# Shaping a minibinder for a Haladaptatus RidA protein

A tryptophan, with its broad, flat ring, is the most distinctive residue of this site on a RidA family protein from an unclassified Haladaptatus. The binder is an 88-residue miniprotein. All structures and outcomes here are computed, not measured, so they may be mistaken.

Target sequence: MKKTVIAPEESDMDSEIIDTTASSLGVVTHHETYREVTLSGLAWPEDDTAPEQVRTLLGFVQMVFDDILDATLDDITHTTFYVRDDALTPVSRTAIHEVRHEFFSLPHFPASTMVGMSNLALPGALVELQIEATIPEDGWDVETVELPEVAE

Starting binder: SSSSIIQFLLAALLRAAKDDPEKAERLLRYALSFFGKYAESSGGDAEIKASSPSLTIYLRLDRRERKVKATTVSSDGSERVRTLRLRD

Folding the sequences together gives this model.
Amino acid sequence: MKKTVIAPEESDMDSEIIDTTASSLGVVTHHETYREVTLSGLAWPEDDTAPEQVRTLLGFVQMVFDDILDATLDDITHTTFYVRDDALTPVSRTAIHEVRHEFFSLPHFPASTMVGMSNLALPGALVELQIEATIPEDGWDVETVELPEVAE
Amino acid sequence: SSSSIIQFLLAALLRAAKDDPEKAERLLRYALSFFGKYAESSGGDAEIKASSPSLTIYLRLDRRERKVKATTVSSDGSERVRTLRLRD
Repeated sequence: MKKTVIAPEESDMDSEIIDTTASSLGVVTHHETYREVTLSGLAWPEDDTAPEQVRTLLGFVQMVFDDILDATLDDITHTTFYVRDDALTPVSRTAIHEVRHEFFSLPHFPASTMVGMSNLALPGALVELQIEATIPEDGWDVETVELPEVAE
Repeated sequence: SSSSIIQFLLAALLRAAKDDPEKAERLLRYALSFFGKYAESSGGDAEIKASSPSLTIYLRLDRRERKVKATTVSSDGSERVRTLRLRD
């Protein structure tokens, strides 16, 4: 079974140096008719607000799927948003949800988790985004199951 | 240290440069755009170098002209330059 590891530049490959980085940027597992993708958590502290950081992160993820993986955002099955507690306000939460609708469309909205955190690893980061995806060779056959109106 | 996003783009660019120059160009423009935002926020000197046996890439901030510059150097020594104007 083939695994593709997305890592920093190979010219810096020394096992002792690699230990200081401790992870790859992403891993692709190749199956006969599909690929599975896990990206390391992404952060972009250069934007001032959590919704702006989310927009930049999702734009980057879109480029990775389109241009690196020969895939689309429709292949994402789960998004996890780790948000600093002081940035997870009702206004920011609503704005983040609006940003997500700029990138995902029916019927392919991924499953999602959003959780507040006291700290993130990268200084200045208000959000860290983790991505999991399945990339079928022949695309998706999608079935939508609607929940009853009385569901909470 | 450089952002993992910029490192990701540079790694992908170095791989694409061998076989897909159109994709490599798109990745270079993405890398330059993200580097511009990174360089603006850092407040100091900003330069990143990434290399493979066939290609070396320099990303550099020009504070006087408010531009970020990407210089690529092929194994034969030929150079190509791209610039992006910084925004307010």

Each round makes changes to the binder and compares the result with the working design, the best so far.

## 1. Ser41Lys and Ser52Ala

What do Ser41Lys in helix 2 and Ser52Ala in strand 1 do?

Prediction: The modelled interaction is about the same. Lys41 trades a hydrogen bond to target Glu46 for packing and a salt bridge to target Asp48, while Ala52 loses a faint touch on target Glu9. Neither is kept.

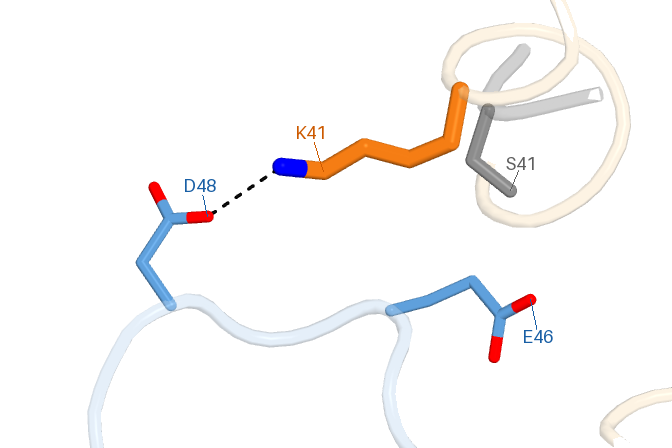
Ser41Lys near target Glu46 and Asp48, with the old side chain gray, the new one orange and target residues blue. Dashes in these pictures mark polar contacts in a single prediction; only those that persist from model to model count as bonds in the text.

## 2. Arg26His and Ser52Leu

How does the binder fare with Arg26His in helix 2 and Ser52Leu in strand 1?

Prediction: It is predicted to bind worse. Leu52 packs against target Glu9, but His26 offers target Asp67 only a hydrogen bond in place of a salt bridge, and binder Tyr30 loses its bond to that aspartate. Histidine, shorter and mostly neutral, may be a poorer partner for an acid.

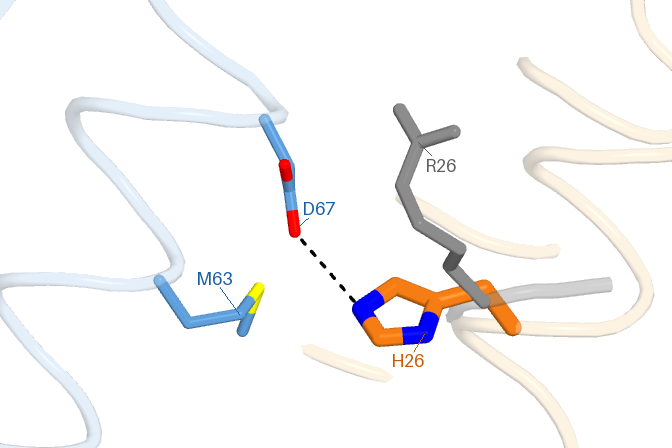
Arg26His beside target Met63 and Asp67.

## 3. Ile5Met and Ala11Glu

What follows from Ile5Met and Ala11Glu, both in helix 1?

Prediction: The modelled interaction gets stronger, and both changes enter the working design. Met5 keeps isoleucine's contacts with target Trp44 and Phe60 and adds Leu42 and Leu57, suggesting that a longer, flexible chain suits this hydrophobic patch. Where alanine hardly reached the target, Glu11 lies against its Pro8, Glu9 and Met13 and hydrogen-bonds to the Glu9 backbone. The pose also shifts, so credit cannot be divided.

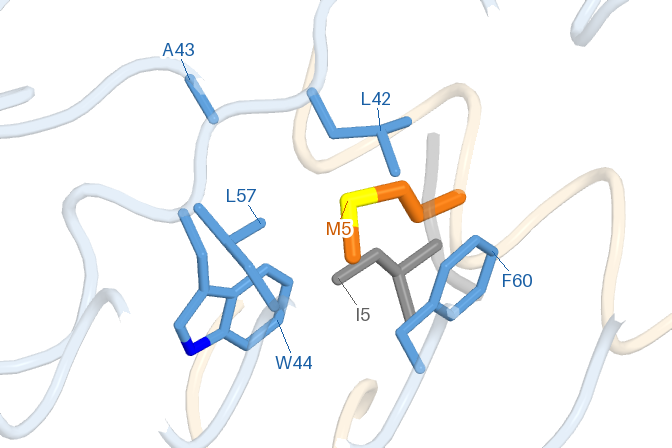
Ile5Met among target Leu42, Trp44, Leu57 and Phe60.

## 4. Lys23Tyr and Arg26Gln

What happens with Lys23Tyr and Arg26Gln in helix 2?

Prediction: The effect is strongly negative, and no reliable pose emerges. Lys23 had hydrogen-bonded to the backbone of target Asp67, and Arg26 paired with its side chain. Removing both positive charges beside this acid is a plausible cause.

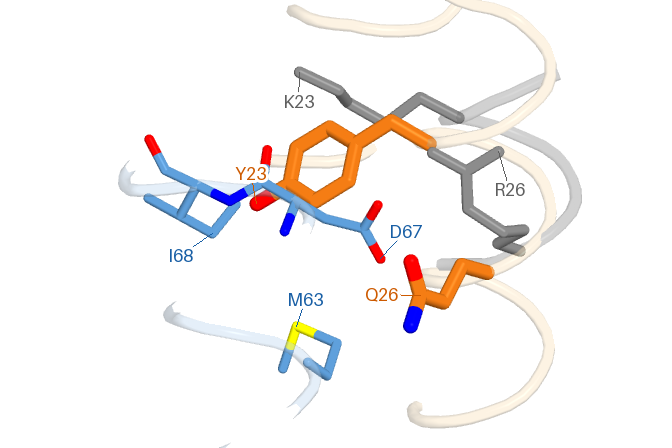
Lys23Tyr and Arg26Gln laid onto the earlier pose, near target Met63, Asp67 and Ile68.

## 5. Phe8Leu and Lys49His

How do Phe8Leu in helix 1 and Lys49His in strand 1 compare?

Prediction: The score is essentially unchanged, and the working design stays. Leu8 meets the same target Ile6, Leu25 and Ile68 as phenylalanine, so a ring may be optional here. Position 49 loses its backbone hydrogen bond to target Asp14.

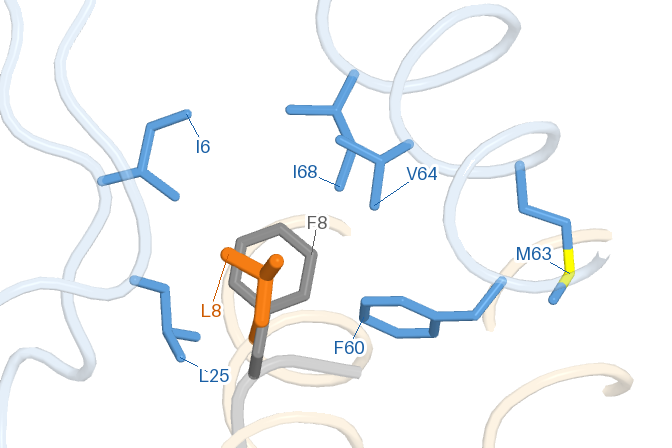
Phe8Leu among target Ile6, Leu25, Phe60 and Ile68.

## 6. Leu27Arg and Lys49Ile

What comes of Leu27Arg in helix 2 with Lys49Ile in strand 1?

Prediction: The variant is far inferior by the score, and its placement is uncertain. Leu27 had rested on target Met63, an oily surface likely ill suited to a charge. Isoleucine may also disturb the backbone pairing with target Asp14.

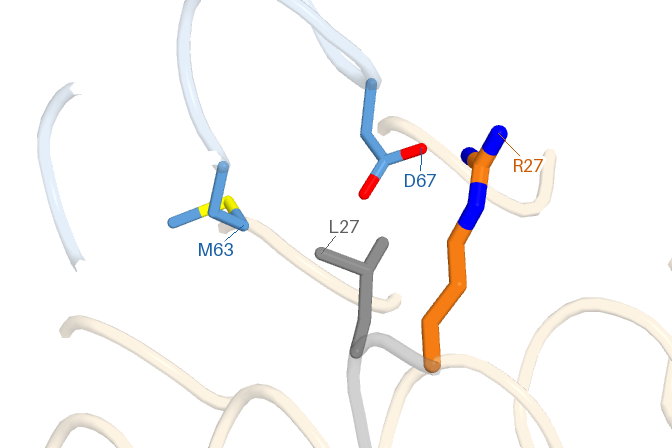
Leu27Arg laid onto the earlier pose, near target Met63 and Asp67.

## 7. Ser1Ile, Ser2Thr, Phe34Met and Ala50Val

What about Ser1Ile at the terminus, Ser2Thr in helix 1, Phe34Met in helix 2 and Ala50Val in strand 1?

Prediction: The modelled interaction gets much weaker. Thr2 loses the hydrogen bond to target Glu46, Met34 keeps target Trp44 and Phe60 but loses Thr56, and Val50 leaves target Met13. Ile1 remains peripheral. Several losses may be adding up.

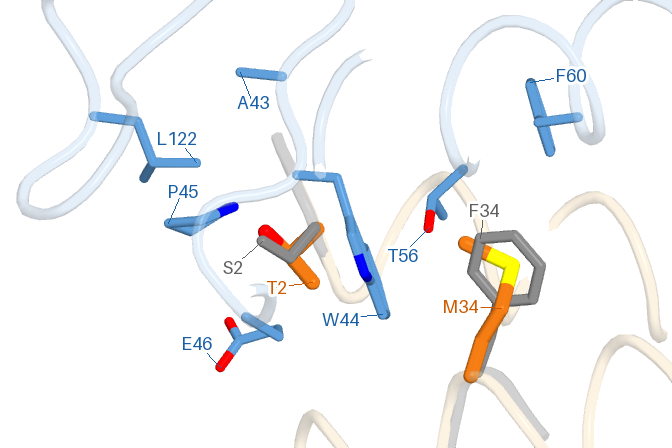
Ser2Thr and Phe34Met near target Trp44, Glu46, Thr56 and Phe60.

## 8. Leu9Ala, Glu11Tyr, Ala46Asp and Ser51Thr

Where do Leu9Ala and Glu11Tyr in helix 1, Ala46Asp in the loop and Ser51Thr in strand 1 lead?

Prediction: The design is expected to bind far worse, with no dependable pose. Alanine probably cannot cover target Phe60 and Met63 as Leu9 did, and tyrosine may crowd the target loop around Pro8. Positions 46 and 51 had only grazed the target.

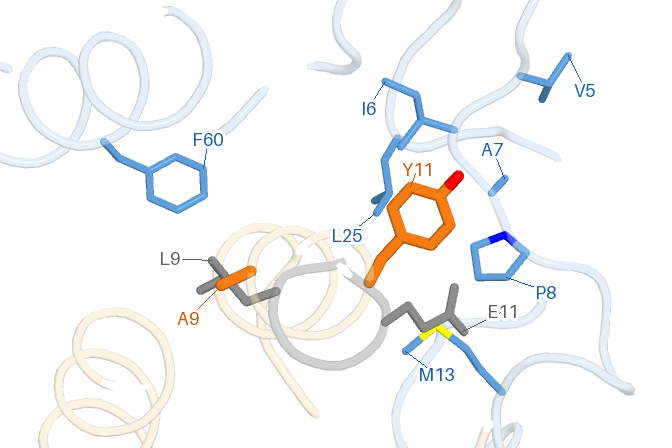
Glu11Tyr and Leu9Ala near target Pro8, Met13 and Phe60.

## 9. Lys23Pro and Leu27Lys

How does helix 2 respond to Lys23Pro and Leu27Lys?

Prediction: The effect is sharply negative, leaving the arrangement unresolved. Proline removes the side chain that reached target Asp67 and can strain a helix. Lys27, like arginine earlier, replaces the hydrophobic partner of target Met63 with a charge.

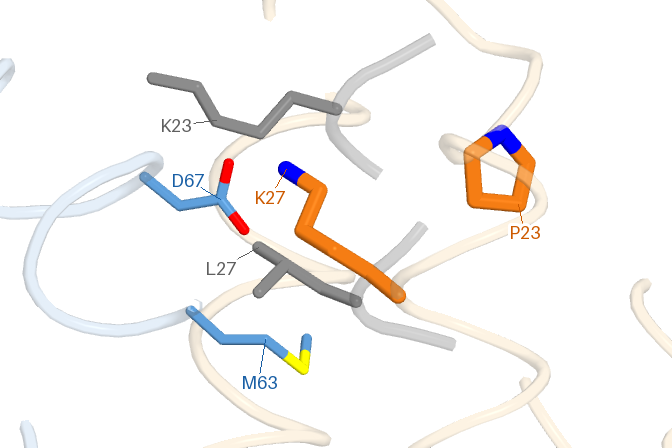
Leu27Lys and Lys23Pro beside target Met63 and Asp67.

## 10. Tyr30Gly and Phe34Trp

What results from Tyr30Gly and Phe34Trp in helix 2?

Prediction: The binder is greatly inferior by the score and cannot be placed with confidence. Glycine removes the ring lying on target Met63 and tends to loosen helices. Tryptophan may be too bulky for the space among target Trp44, Thr56 and Phe60.

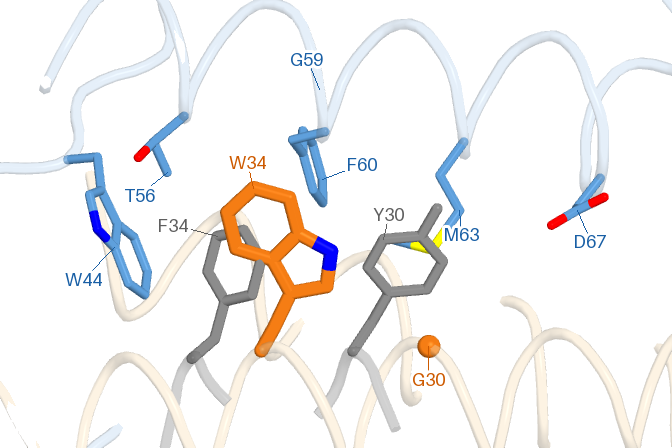
Phe34Trp and Tyr30Gly near target Trp44, Thr56, Phe60 and Met63.

## 11. Ser41Lys and Ile48Leu

What if Ser41Lys in helix 2 is paired with Ile48Leu in strand 1?

Prediction: This design is predicted to bind better, and both changes carry forward. Lys41 again packs on target Glu46 and bridges to Asp48, while Leu48 keeps isoleucine's contacts with target Ser15 and Ile18. Binder Ser2 gains a backbone bond to target Ala43. Since round 1 brought no gain, the benefit may depend on Leu48 or the shifted pose.

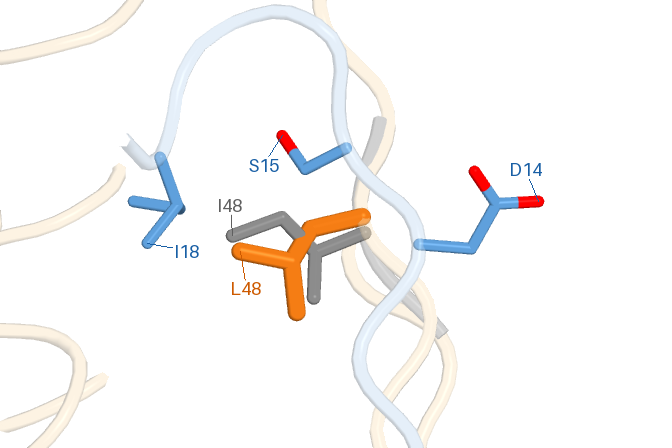
Ile48Leu beside target Asp14, Ser15 and Ile18.

## 12. Phe34Leu and Ala50Val

What is the effect of Phe34Leu in helix 2 with Ala50Val in strand 1?

Prediction: The modelled interaction weakens. Leu34 retains target Trp44 but loses Thr56 and Phe60, suggesting that phenylalanine spans this space more fully. Val50 again leaves target Met13, so either change could be responsible.

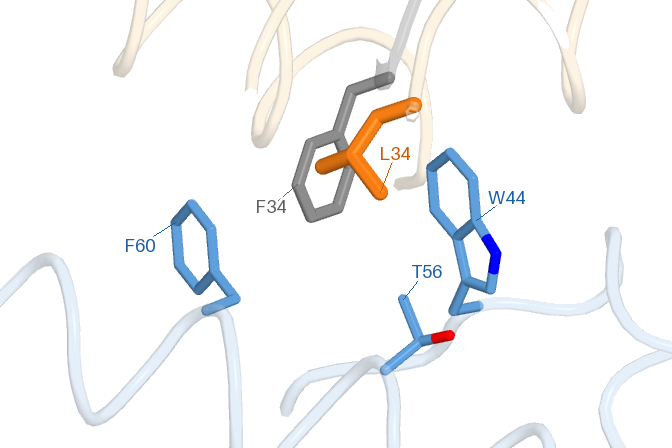
Phe34Leu among target Trp44, Thr56 and Phe60.

## 13. Ser4Ala, Arg15Lys, Lys37Arg and Glu47Arg

How do Ser4Ala and Arg15Lys in helix 1, Lys37Arg in helix 2 and Glu47Arg in strand 1 fare?

Prediction: The effect is positive, and all four join the working design. Lys15 turns a glancing contact into a salt bridge with target Glu9. Arg37 keeps the bridge to target Asp47 and trades packing on Trp44 and Glu46 for a hydrogen bond to Thr56. Arg47 bonds through its backbone to target Ser15, and Ala4 just brushes target Ser23. Better pairing with an acidic surface may explain the joint gain.

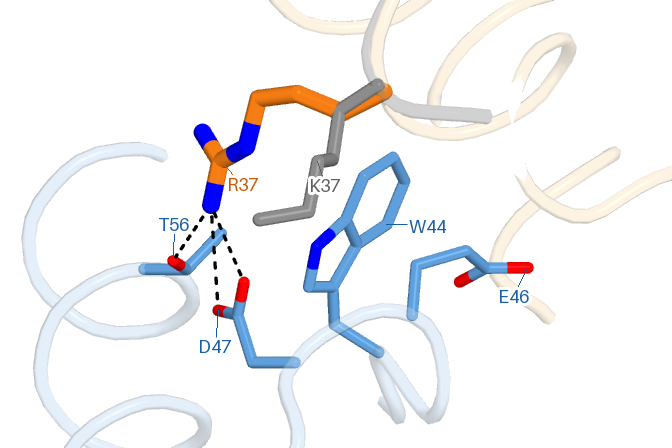
Lys37Arg near target Trp44, Glu46, Asp47 and Thr56.

## 14. Leu14Ala, Tyr30Asn, Ser42Asn and Ser51Thr

What do Leu14Ala in helix 1, Tyr30Asn in helix 2, Ser42Asn in the loop and Ser51Thr in strand 1 bring?

Prediction: The variant is predicted to bind much worse. Asn30 still meets target Met63, though with a smaller, polar side chain. Asn42 leaves target Ile17 for a hydrogen bond to Glu46, Thr51 loses the backbone bond to target Asp12, and Ala14 gives up a marginal contact. No single culprit can be identified.

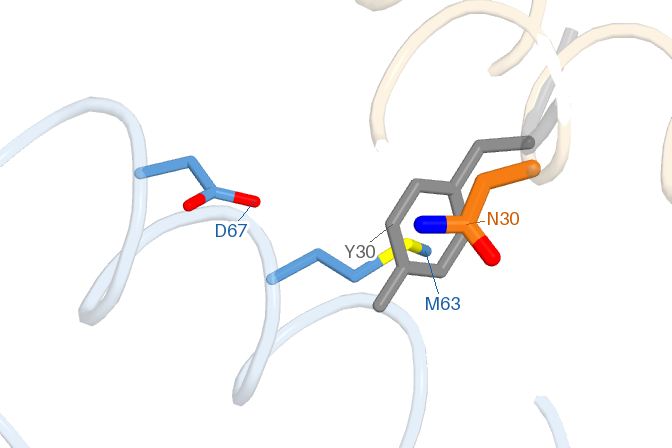
Tyr30Asn beside target Met63 and Asp67.

## 15. Ser3Pro and Ala46Lys

What follows Ser3Pro in helix 1 and Ala46Lys in the loop?

Prediction: The result is inferior by the score. Proline lacks a hydrogen-bond donor and loses serine's bond to the backbone of target Asp19. Lys46 finds no lasting partner, and binder Phe35 slips off target Ile18.

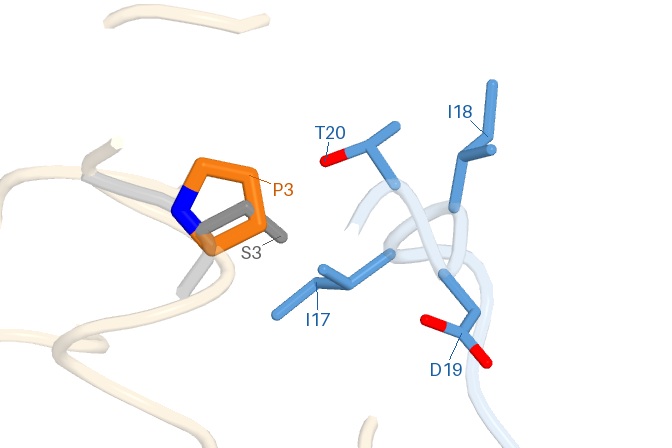
Ser3Pro near target Ile17, Ile18, Asp19 and Thr20.

## 16. Arg26Trp and Tyr30Asn

How do Arg26Trp and Tyr30Asn play out in helix 2?

Prediction: The modelled interaction becomes far weaker. Trp26, like histidine, reduces the salt bridge with target Asp67 to a hydrogen bond. Asn30 stays on target Met63, but binder Leu27 loses it. Both charge pairing and hydrophobic cover probably suffer.

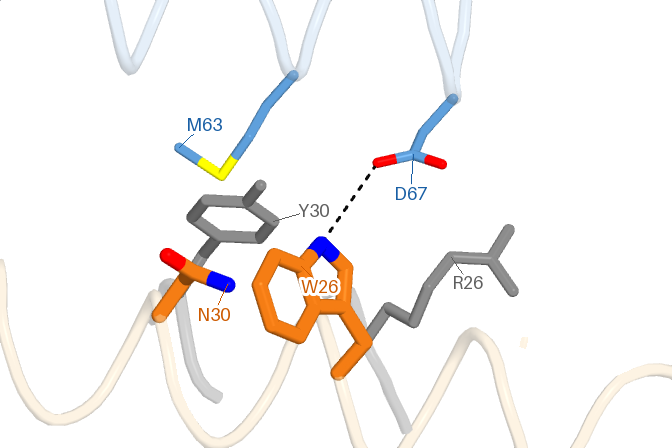
Tyr30Asn and Arg26Trp beside target Met63 and Asp67.

## 17. Ser2Thr, Ile6Val, Gly44Ser and Ala46Leu

What happens with Ser2Thr and Ile6Val in helix 1, plus Gly44Ser and Ala46Leu in the loop?

Prediction: The effect is heavily negative, with no trustworthy pose. Ser2 had bonded to target Ala43 and Glu46, and Ile6 had spanned target Ile18 and Trp44. Threonine's branch or valine's shorter reach may spoil that fit, while the larger loop residues may crowd target Ile17.

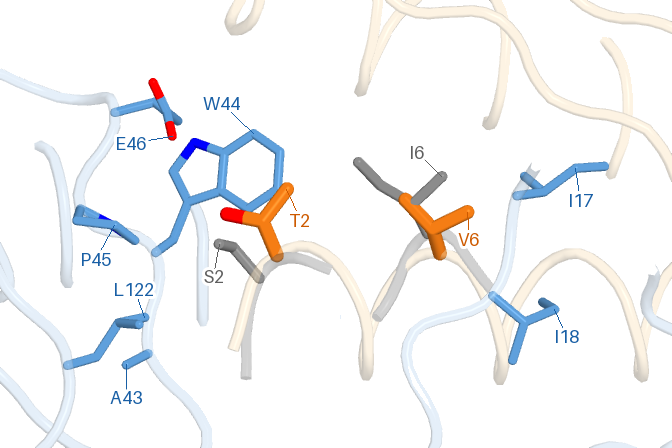
Ser2Thr and Ile6Val near target Ile18, Ala43, Trp44 and Glu46.

## 18. Ala46Lys and Ser51Thr

What comes of Ala46Lys in the loop with Ser51Thr in strand 1?

Prediction: The binder is expected to bind worse. Thr51 keeps the backbone bond to target Asp12, and Lys46 loses only a faint touch on target Ile17, so their own contacts explain little. Binder Phe35 and Tyr38 both leave target Ile18, hinting at an indirect effect.

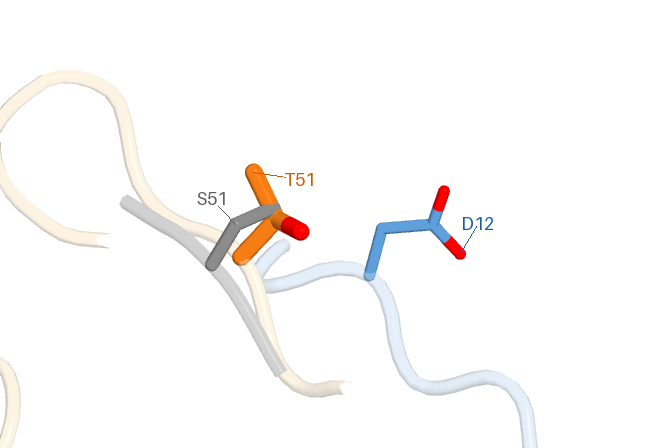
Ser51Thr beside target Asp12.

## What this target wants

The best design comes from round 13 and carries the changes from rounds 3, 11 and 13. It is predicted to bind far better than the start, with a confidently modelled interface.

Final binder: SSSAMIQFLLEALLKAAKDDPEKAERLLRYALSFFGRYAEKSGGDARLKASSPSLTIYLRLDRRERKVKATTVSSDGSERVRTLRLRD

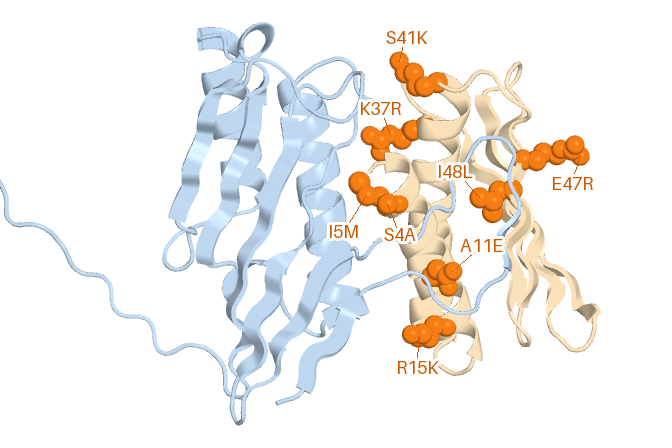
The final complex, with the target pale blue, the binder pale orange and side chains that differ from the start as orange spheres.

The predictions favor a hydrophobic center: binder Met5, Ile6, Leu9 and Phe34 over target Trp44 and Phe60, with binder Leu27 and Tyr30 covering target Met63. Position 8 appears to accept phenylalanine or leucine.

Around that center they favor positive side chains, with binder Lys15 facing target Glu9, Lys23 and Arg26 facing Asp67, Arg37 facing Asp47, and Lys41 facing Asp48. Binder Ser2, Ser3 and Glu11 supply hydrogen bonds, strand 1 pairs with the target backbone at Asp12 and Asp14, and binder Phe35, Tyr38 and Leu48 cover target Ile18.

Because the changes come in groups, the warnings are tentative. The predictions argue against removing the charge at binder position 26, adding one at 27, shrinking 9 or 30, replacing Phe34, and enlarging Ser2, Ala46, Ala50 or Ser51.